An arginine on one helix, with a lysine two turns farther along, marks this site on a YCII-related domain-containing protein from Russulaceae. The binder is an antibody Fv, and each chain is numbered sequentially. All structures and effects on binding described here come from computer prediction, with no laboratory measurement behind them.

The target: MATTSTPNTKHTFAVWAPDYTDPEAAQRRLAIRAEHLEGIKRLVGEGFIKYGGPVADPESKILNGSLLVVEAESAAAARAVLEKDPYWANNVWDKENLEVRSIDVGVNVR

The starting binder: VH: EVQLQESGPGLVKPGGSLSLSCAASGFTFSHYYMSWVRQTPERGLEWVAYIYQLGLVDYAPSTVKGRFTVSRDNAKNTLYLQMNSLTSEDTAVYYCAATSPFNDWYFDYWGQGTLVTVSS VL: DIQMTQSPASLSASVGDRVTITCRASENIYIFLAWYQQKPGKSPKLLVYNARNLAEGVPSRFSGSGSGTDFSLTISSLQPEDFATYYCQHYDGYGWTFGSGTKLEIK

Backbone model:
């Protein structure tokens, strides 16, 4: 492990945030989406979110998760921001299955 | 080609009721959020309601008295607007509009509009 | 809540002119502003989303700019088919707000 970071060094992370799969999950997502969108707009404006969007069942297009690319000092810092989201607090995003993974876009995106 | 086509009677007296429908084609209707937006003669564009895929509806505050009801029939690719207790201030061109749930910050598709006139 | 103020309310210009119209939001809306074009007798059509991104099929003479509270739509070389009214719009998750419009008349 042991990558060293200096103060203000930012890294890029992929975030996979699936929703819970119980029958009421989609309704919970809709019920608090306005508050979630308010936070997302701010995080885009602050440069935390670089890319992102909802994930959906491919046939119904009912939303069932989120995929984000974020910039933070560490995975723990990224996760701390995500855990303040209304979708976390209101059991939209599955707390047991939210993943934050370090990525590097230098080689393959060209 | 995406098409949204509004229909319904065009003239009604104050206090009356009117039903509008919007027939959709050229896209998978059940995948989209739908809206009613009206354009009044002096006030421009005004959002009326926003209906999610499975029928939950957000109404604009201007409908606070519960005079308007929005529904959709995904099997028939049709959006509906029921308007009751109409006043002259409801005179407007009414548009249906569609928004992708993946990109729900703006209206992707618009109907051609239908004029509703509320006049004695 | 959020008010969208457009200016000017109308303007006249000649084919080939560069025109700019503006939209001001009453509070910070970051980049989340759209522009629509409405030709006489027609419905609105999306021109620009997220302040700067051209919608599919929109000619490159159109461009959007701005962030925060101040936004502009520019047409770099006005064409006869650009005679229309232009509206800005924001969605805050609770409701949809449109500007009052800018009517562009071609001389």
């Amino acid at each position: 492990m042991a990558t060293t970071s200096t103060p203000n060094t930012k890294h890029t992370f992929a975030v996979w945030a699936p929703d819970y799969t119980d029958p009421e999950a989609a309704q919970r997502r809709l019920a608090i989406r306005a508050e979630h969108l308010e936070g997302i707009k701010r995080l885009v404006g602050e440069g935390f979110i670089k890319y992102g969007g909802p994930v959906a069942d491919p046939e119904s297009k009912i939303l069932n998760g989120s995929l984000l690319v974020v910039e933070a000092e560490s995975a723990a810092a990224a996760r701390a921001v995500l855990e303040k989201d209304p979708y976390w607090a209101n059991n939209v995003w599955d707390k047991e299955n939210l993943e934050v993974r370090s990525i590097d876009v230098g080689v393959n995106v060209r | 080609e995406v098409q949204l086509q509004e229909s319904g009677p065009g003239l009604v007296k104050p206090g009356g009721s009117l039903s509008l429908s919007c027939a959709a084609s050229g896209f998978t209707f059940s995948h989209y959020y739908m809206s009613w937006v009206r354009q009044t003669p002096e006030r421009g564009l005004e959002w009326v309601a926003y209906i999610y895929q499975l029928g939950l509806v957000d109404y604009a505050p201007s409908t606070v008295k519960g005079r308007f009801t929005v529904s959709r029939d995904n099997a028939k690719n049709t959006l509906y607007l029921q308007m009751n207790s109409l006043t002259s201030e409801d005179t407007a061109v009414y548009y249906c509009a569609a928004t992708s749930p993946f990109n729900d910050w703006y209206f992707d598709y618009w109907g051609q509009g239908t004029l509703v006139t509320v006049s004695s | 809540d959020i008010q969208m103020t457009q200016s000017p309310a109308s303007l006249s210009a000649s084919v080939g002119d560069r025109v700019t119209i503006t939209c001001r939001a009453s509070e910070n809306i970051y980049i989340f502003l759209a522009w629509y074009q409405q030709k006489p007798g027609k419905s609105p059509k999306l021109l620009v989303y997220n302040a700067r991104n051209l919608a599919e099929g929109v000619p490159s003479r159109f461009s959007g700019s701005g962030s925060g509270t101040d936004f502009s739509l520019t047409i770099s070389s006005l064409q006869p088919e650009d005679f229309a009214t232009y509206y800005c719009q924001h969605y805050d998750g609770y409701g949809w707000t449109f500007g009052s419009g800018t009517k562009l008349e071609i001389k």

The site runs along the helix bearing target Arg33 and Lys41, then across a strand and loop from Pro54 to Leu63. Binder residues are labelled heavy or light; all others are the target's. Each round mutates the reference, the best design so far, which is replaced only when a variant beats it.

True or false: heavy Leu56His, Phe102Tyr and Trp105Gln change binding very little? False; predicted binding improves, and this becomes the reference. Heavy Gln105 hydrogen-bonds to Lys41, where tryptophan rested against Leu37 and Lys41, and an amide plausibly suits that charged partner. Heavy Tyr102 keeps Pro54, Ala56 and Lys61 but lets go of Leu63. Heavy His56 only grazes Leu30, and light His90 loses its bond to Lys41. No one mutation can claim the gain.

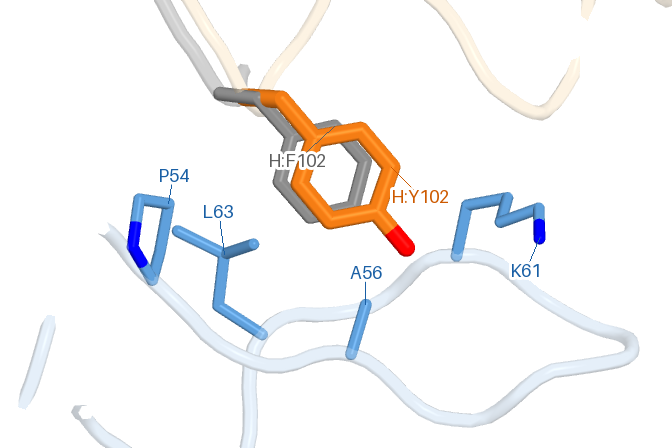
Heavy Phe102Tyr beside target Pro54, Ala56, Lys61 and Leu63, with the old side chain gray, the new one orange and the target blue. Dashes in these pictures mark polar contacts in a single prediction; the text goes by what most predictions agree on, which may be fewer bonds.

Do heavy Ser30Arg with light Asp92Thr and Tyr94Trp strengthen or weaken binding? They are predicted to weaken it greatly, and no reliable pose emerges. The serine and aspartate only brushed the target, but light Tyr94 lay against Ala34, where tryptophan may be too bulky.

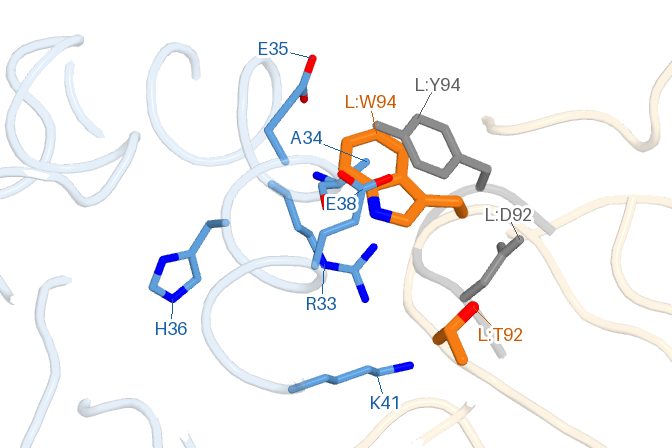
Light Tyr94Trp and Asp92Thr, overlaid on the reference pose near target Ala34 and Lys41.

Suppose you need a binder at least as good as the reference: do heavy Tyr33His and light Tyr94Leu clear that bar? No, the prediction falls far short. Light Leu94 gives up Ala34, heavy His33 loses a faint touch on Leu63, and heavy Tyr52 leaves Arg33. Contacts gained elsewhere do not compensate, suggesting that one or both tyrosines help seat the binder.

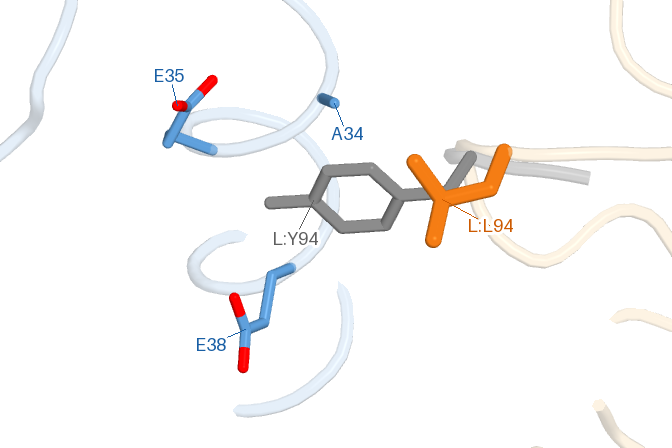
Light Tyr94Leu near target Ala34, Glu35 and Glu38.

Do heavy Tyr102Lys with light Tyr30Gly and Tyr94His hurt or help? They hurt badly in the prediction, leaving the pose uncertain. Heavy Tyr102 covered the strand and loop, light Tyr30 lay across Lys41, Arg42 and Gly45, and light Tyr94 met Ala34. Losing these broad rings together probably removes too much packing.

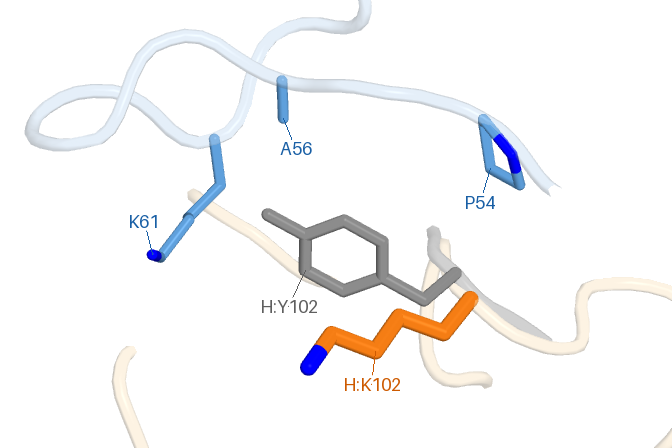
Heavy Tyr102Lys, overlaid on the reference pose beside target Pro54, Ala56 and Lys61.

Is the version with heavy Asp104Arg, light Tyr30Asp and light Tyr91Phe a better binder? No, it is predicted to be far poorer, with no dependable pose. Heavy Asp104 formed a salt bridge with Arg33, and light Tyr91 hydrogen-bonded to the same residue. Arginine would repel that partner, phenylalanine lacks the hydroxyl, and the ring at light 30 is gone too.

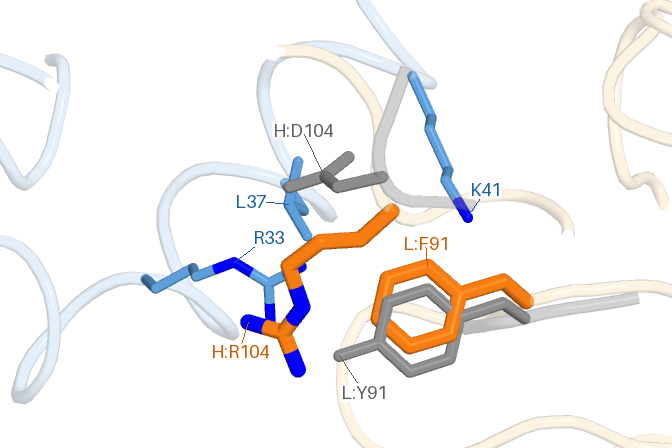
Light Tyr91Phe and heavy Asp104Arg, overlaid on the reference pose around target Arg33, Leu37 and Lys41.

True or false: heavy Tyr52Trp with light Ile31Asp and Asp92Gln makes little difference? False; predicted binding deteriorates sharply, and the binder cannot be placed with confidence. Heavy Tyr52 touched Leu30 and bonded to Arg33, while light Ile31 met Val44. Tryptophan may crowd the helix, and aspartate is a poor partner for valine.

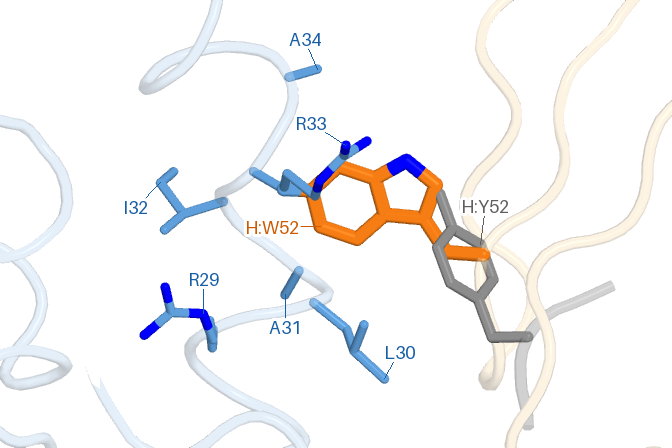
Heavy Tyr52Trp near target Leu30 and Arg33.

Is binding stronger or weaker with heavy Pro101Thr, light Tyr30Ile and light Phe32Trp? It is predicted to be much weaker. Heavy Thr101 trades Leu63 for a bond to the Lys61 backbone. Light Ile30 exchanges Arg42 and Gly45 for Val44, and light Trp32 moves from Val44 toward Leu37 and Ile40. Light Ile31 loses Val44, and Lys41 loses its bonds to heavy Gln105 and the light Tyr91 backbone, perhaps outweighing the new contacts.

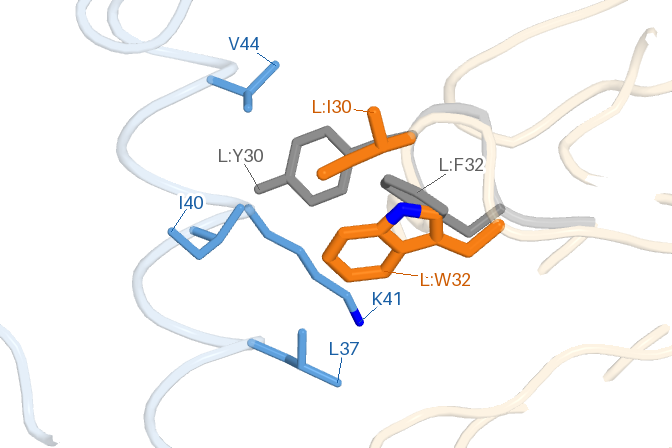
Light Tyr30Ile and Phe32Trp near target Leu37, Ile40, Lys41 and Val44, with the old binder overlaid on the new pose.

Does a variant with heavy Tyr50Arg and Asp104Phe at least match the reference? No, it is computed to fall far short, without a trustworthy pose. Phenylalanine cannot make the salt bridge to Arg33, and arginine adds a like charge where heavy Tyr50 skimmed that residue.

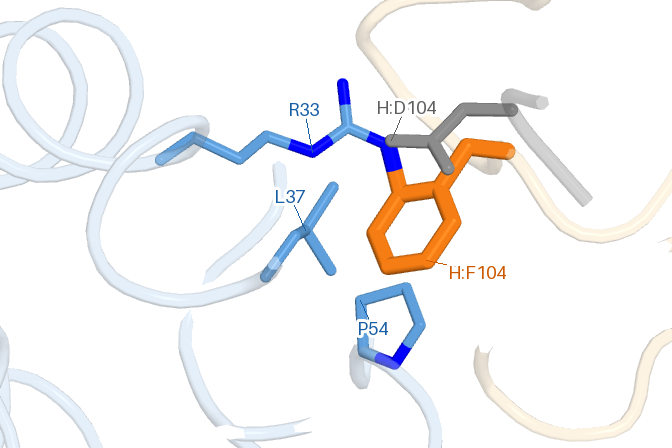
Heavy Asp104Phe near target Arg33, Leu37 and Pro54.

Would you say heavy Val57Ala and light Tyr91Asp hurt or help? They are predicted to help, and both enter the reference. Light Asp91 replaces tyrosine's hydrogen bond and packing on Arg33 with a salt bridge, keeping the backbone bond to Lys41. Heavy Gln105 gains Leu37, while heavy Tyr52 releases Arg33. Heavy 57 has no lasting contact either way, so a second carboxylate on the arginine is the likelier explanation, though it is not tested alone.

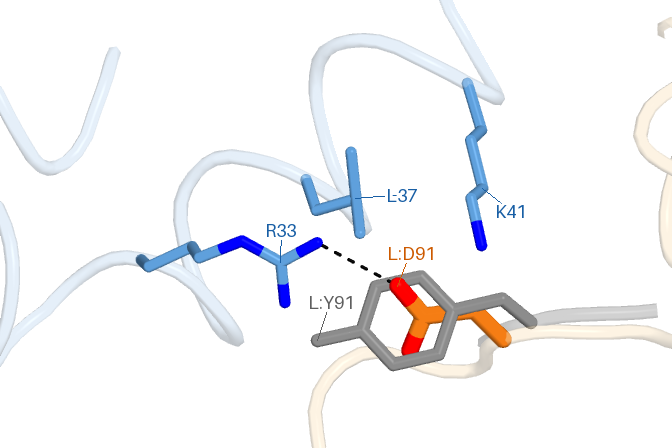
Light Tyr91Asp beside target Arg33, Leu37 and Lys41.

Do heavy Tyr52Arg with light Ile31Val and Asp91Thr make a better binder? No, a far poorer one is predicted, and its pose is unresolved. Threonine cannot keep the new salt bridge, arginine puts a positive charge where heavy Tyr52 met Leu30, and valine shortens the reach toward Val44.

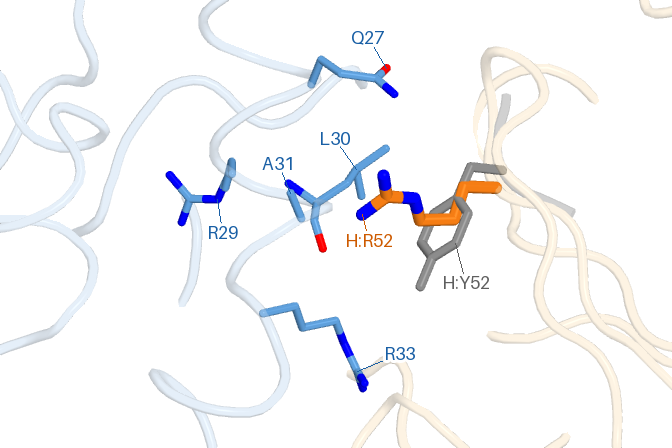
Heavy Tyr52Arg, overlaid on the reference pose near target Leu30 and Arg33.

True or false: heavy Leu54Ala and light Ile31Val leave binding about the same? False; predicted binding declines, though less steeply than in the earlier setbacks. Heavy Ala54 no longer reaches Ile62, nor light Val31 Val44. Both stay nonpolar, so the missing length is the likely cost.

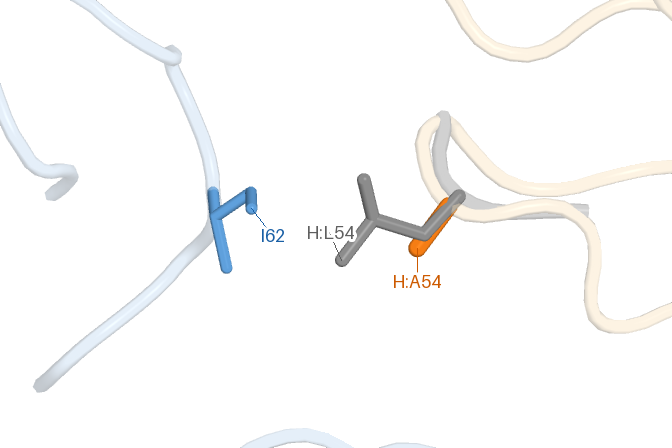
Heavy Leu54Ala beside target Ile62.

Do heavy Thr99Ser with light Ile29Leu and Gly95Ser strengthen or weaken binding? They are predicted to strengthen it, and this becomes the reference. None of these positions steadily touches the target before or after, and heavy Gln105 even loses Leu37. The contacts do not explain the gain.

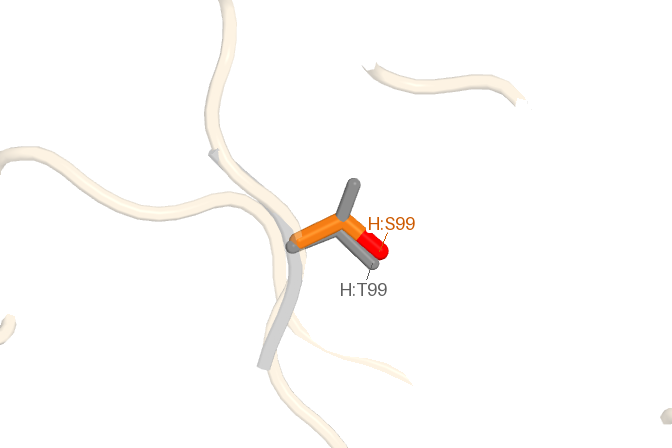
Heavy Thr99Ser, with no target residue close enough to draw.

If the reference is your bar, do light Tyr30Glu, Ile31Arg and Asp92Glu clear it? No, the prediction is far below it and offers no firm pose. Light Asp92 only grazed Lys41, but the other mutations put charges where a ring and an aliphatic side chain covered the helix from Lys41 to Gly45. That surface seems to favor packing over charge pairing.

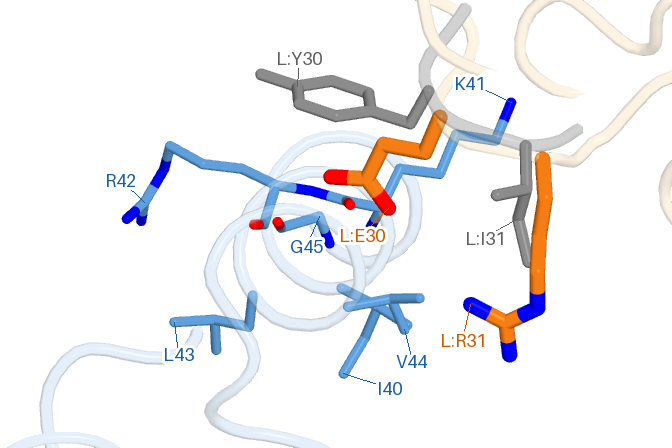
Light Tyr30Glu and Ile31Arg, overlaid on the reference pose near target Lys41, Arg42, Val44 and Gly45.

Do heavy Gln53Thr and Tyr102Met with light Tyr30Glu help or hurt? They hurt predicted binding severely. Heavy Thr53 loses Ile62 and the bond to the Lys61 backbone, heavy Met102 retains only Pro54, and light Glu30 only Lys41. Heavy Gln105 and light Ile31 also disengage. The slimmer or shorter side chains apparently cover too little.

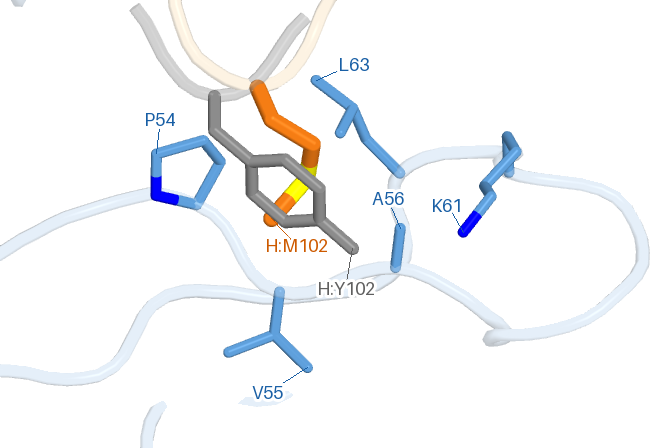
Heavy Tyr102Met near target Pro54, Ala56 and Lys61.

Is the binder better with heavy Tyr102His and Asp104Leu? No, it is predicted to be much poorer. Heavy His102 has no lasting hold on the strand or loop, and heavy Leu104 swaps a salt bridge for glancing contact with Arg33 and Leu63. Heavy Gln105 and light Ile31 again lose their partners, so the disturbance seems to spread.

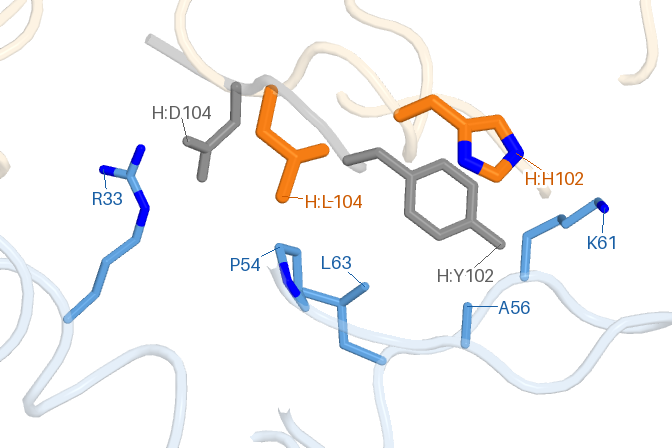
Heavy Tyr102His and Asp104Leu near target Arg33, Pro54, Ala56, Lys61 and Leu63.

True or false: heavy Tyr33Ile with light Tyr30Arg and Ile31Thr hardly matters? False; predicted binding drops steeply, and no pose is convincing. Heavy Tyr33 merely brushed Leu63. Arginine at light 30 would face positive Lys41 and Arg42, and threonine offers Val44 less nonpolar surface.

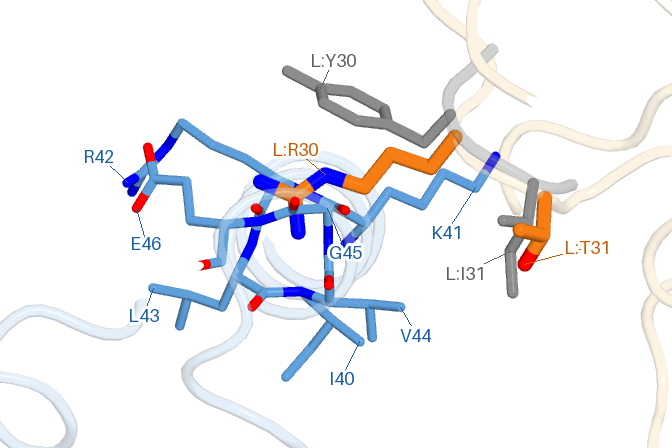
Light Tyr30Arg and Ile31Thr, overlaid on the reference pose near target Lys41, Arg42 and Val44.

Is binding strengthened or weakened by light Ile31Leu, Asp91Gln and Gly93Asp? It is predicted to weaken greatly. Light Gln91 keeps the backbone bond to Lys41 but loses the salt bridge, and light Leu31 only skims Val44. Light Asp93 adds bulk where glycine lay near the helix, which may be why light Asp92 ends up close to like-charged Glu38. Heavy His31 and Gln53 also lose packing on the target loop.

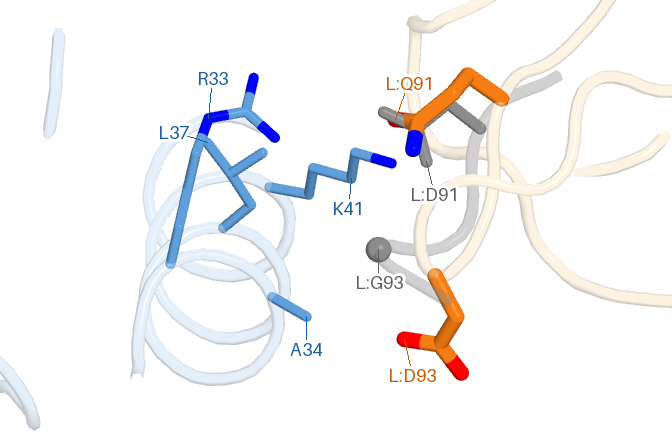
Light Asp91Gln and Gly93Asp near target Arg33, Ala34, Leu37 and Lys41.

Does a variant with heavy Ser30Tyr and Asp104Tyr and light Tyr30Glu measure up to the reference? No, it falls far short in the prediction, with no settled pose. Heavy Ser30 only grazed Ser60, so losing a salt bridge to Arg33 and the ring over Lys41 and Arg42 probably matters more.

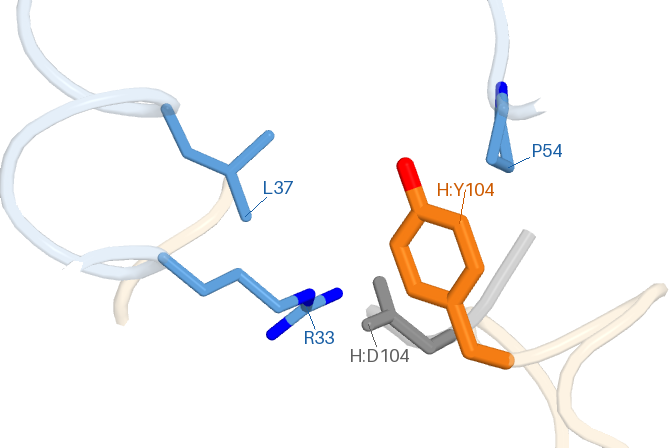
Heavy Asp104Tyr near target Arg33, Leu37 and Pro54.

The best design overall carries heavy Leu56His, Val57Ala, Thr99Ser, Phe102Tyr and Trp105Gln with light Ile29Leu, Tyr91Asp and Gly95Ser. It is predicted to bind far better than the start, with a confidently modelled interface in which heavy His56 also hydrogen-bonds to Gln27.

Its sequence: VH: EVQLQESGPGLVKPGGSLSLSCAASGFTFSHYYMSWVRQTPERGLEWVAYIYQLGHADYAPSTVKGRFTVSRDNAKNTLYLQMNSLTSEDTAVYYCAASSPYNDQYFDYWGQGTLVTVSS VL: DIQMTQSPASLSASVGDRVTITCRASENLYIFLAWYQQKPGKSPKLLVYNARNLAEGVPSRFSGSGSGTDFSLTISSLQPEDFATYYCQHDDGYSWTFGSGTKLEIK

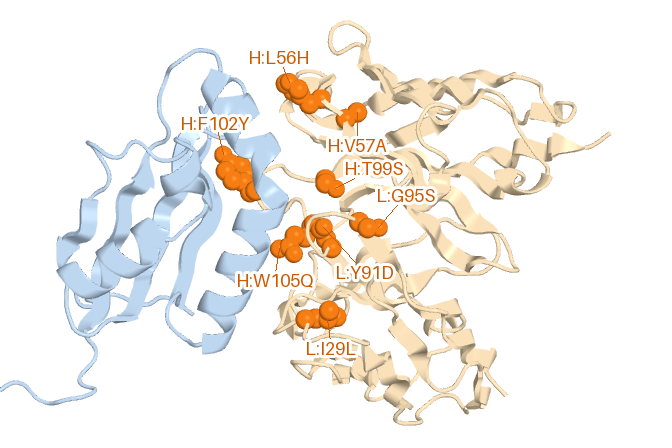
The final complex, with the target pale blue, the binder pale orange and the side chains that differ from the start as orange spheres.

Because mutations always come in groups, the lessons for single positions are inferences. The predictions favor carboxylates at heavy 104 and light 91 around Arg33, and hydrogen bonds to Lys41 from heavy Gln105 and the light 91 backbone. They favor aromatic rings at light 30 and 32 over the end of the helix, light 94 on Ala34, heavy 52 on Leu30, and heavy 102 across Pro54, Ala56 and Lys61. Heavy Leu54 and light Ile31 supply the nonpolar reach to Ile62 and Val44, while heavy His31 and Gln53 bond to the loop's backbone. The predictions argue against removing either carboxylate, adding positive charge near Arg33 or Lys41, shortening the nonpolar side chains, or trading the contacting rings for charged residues or tryptophan.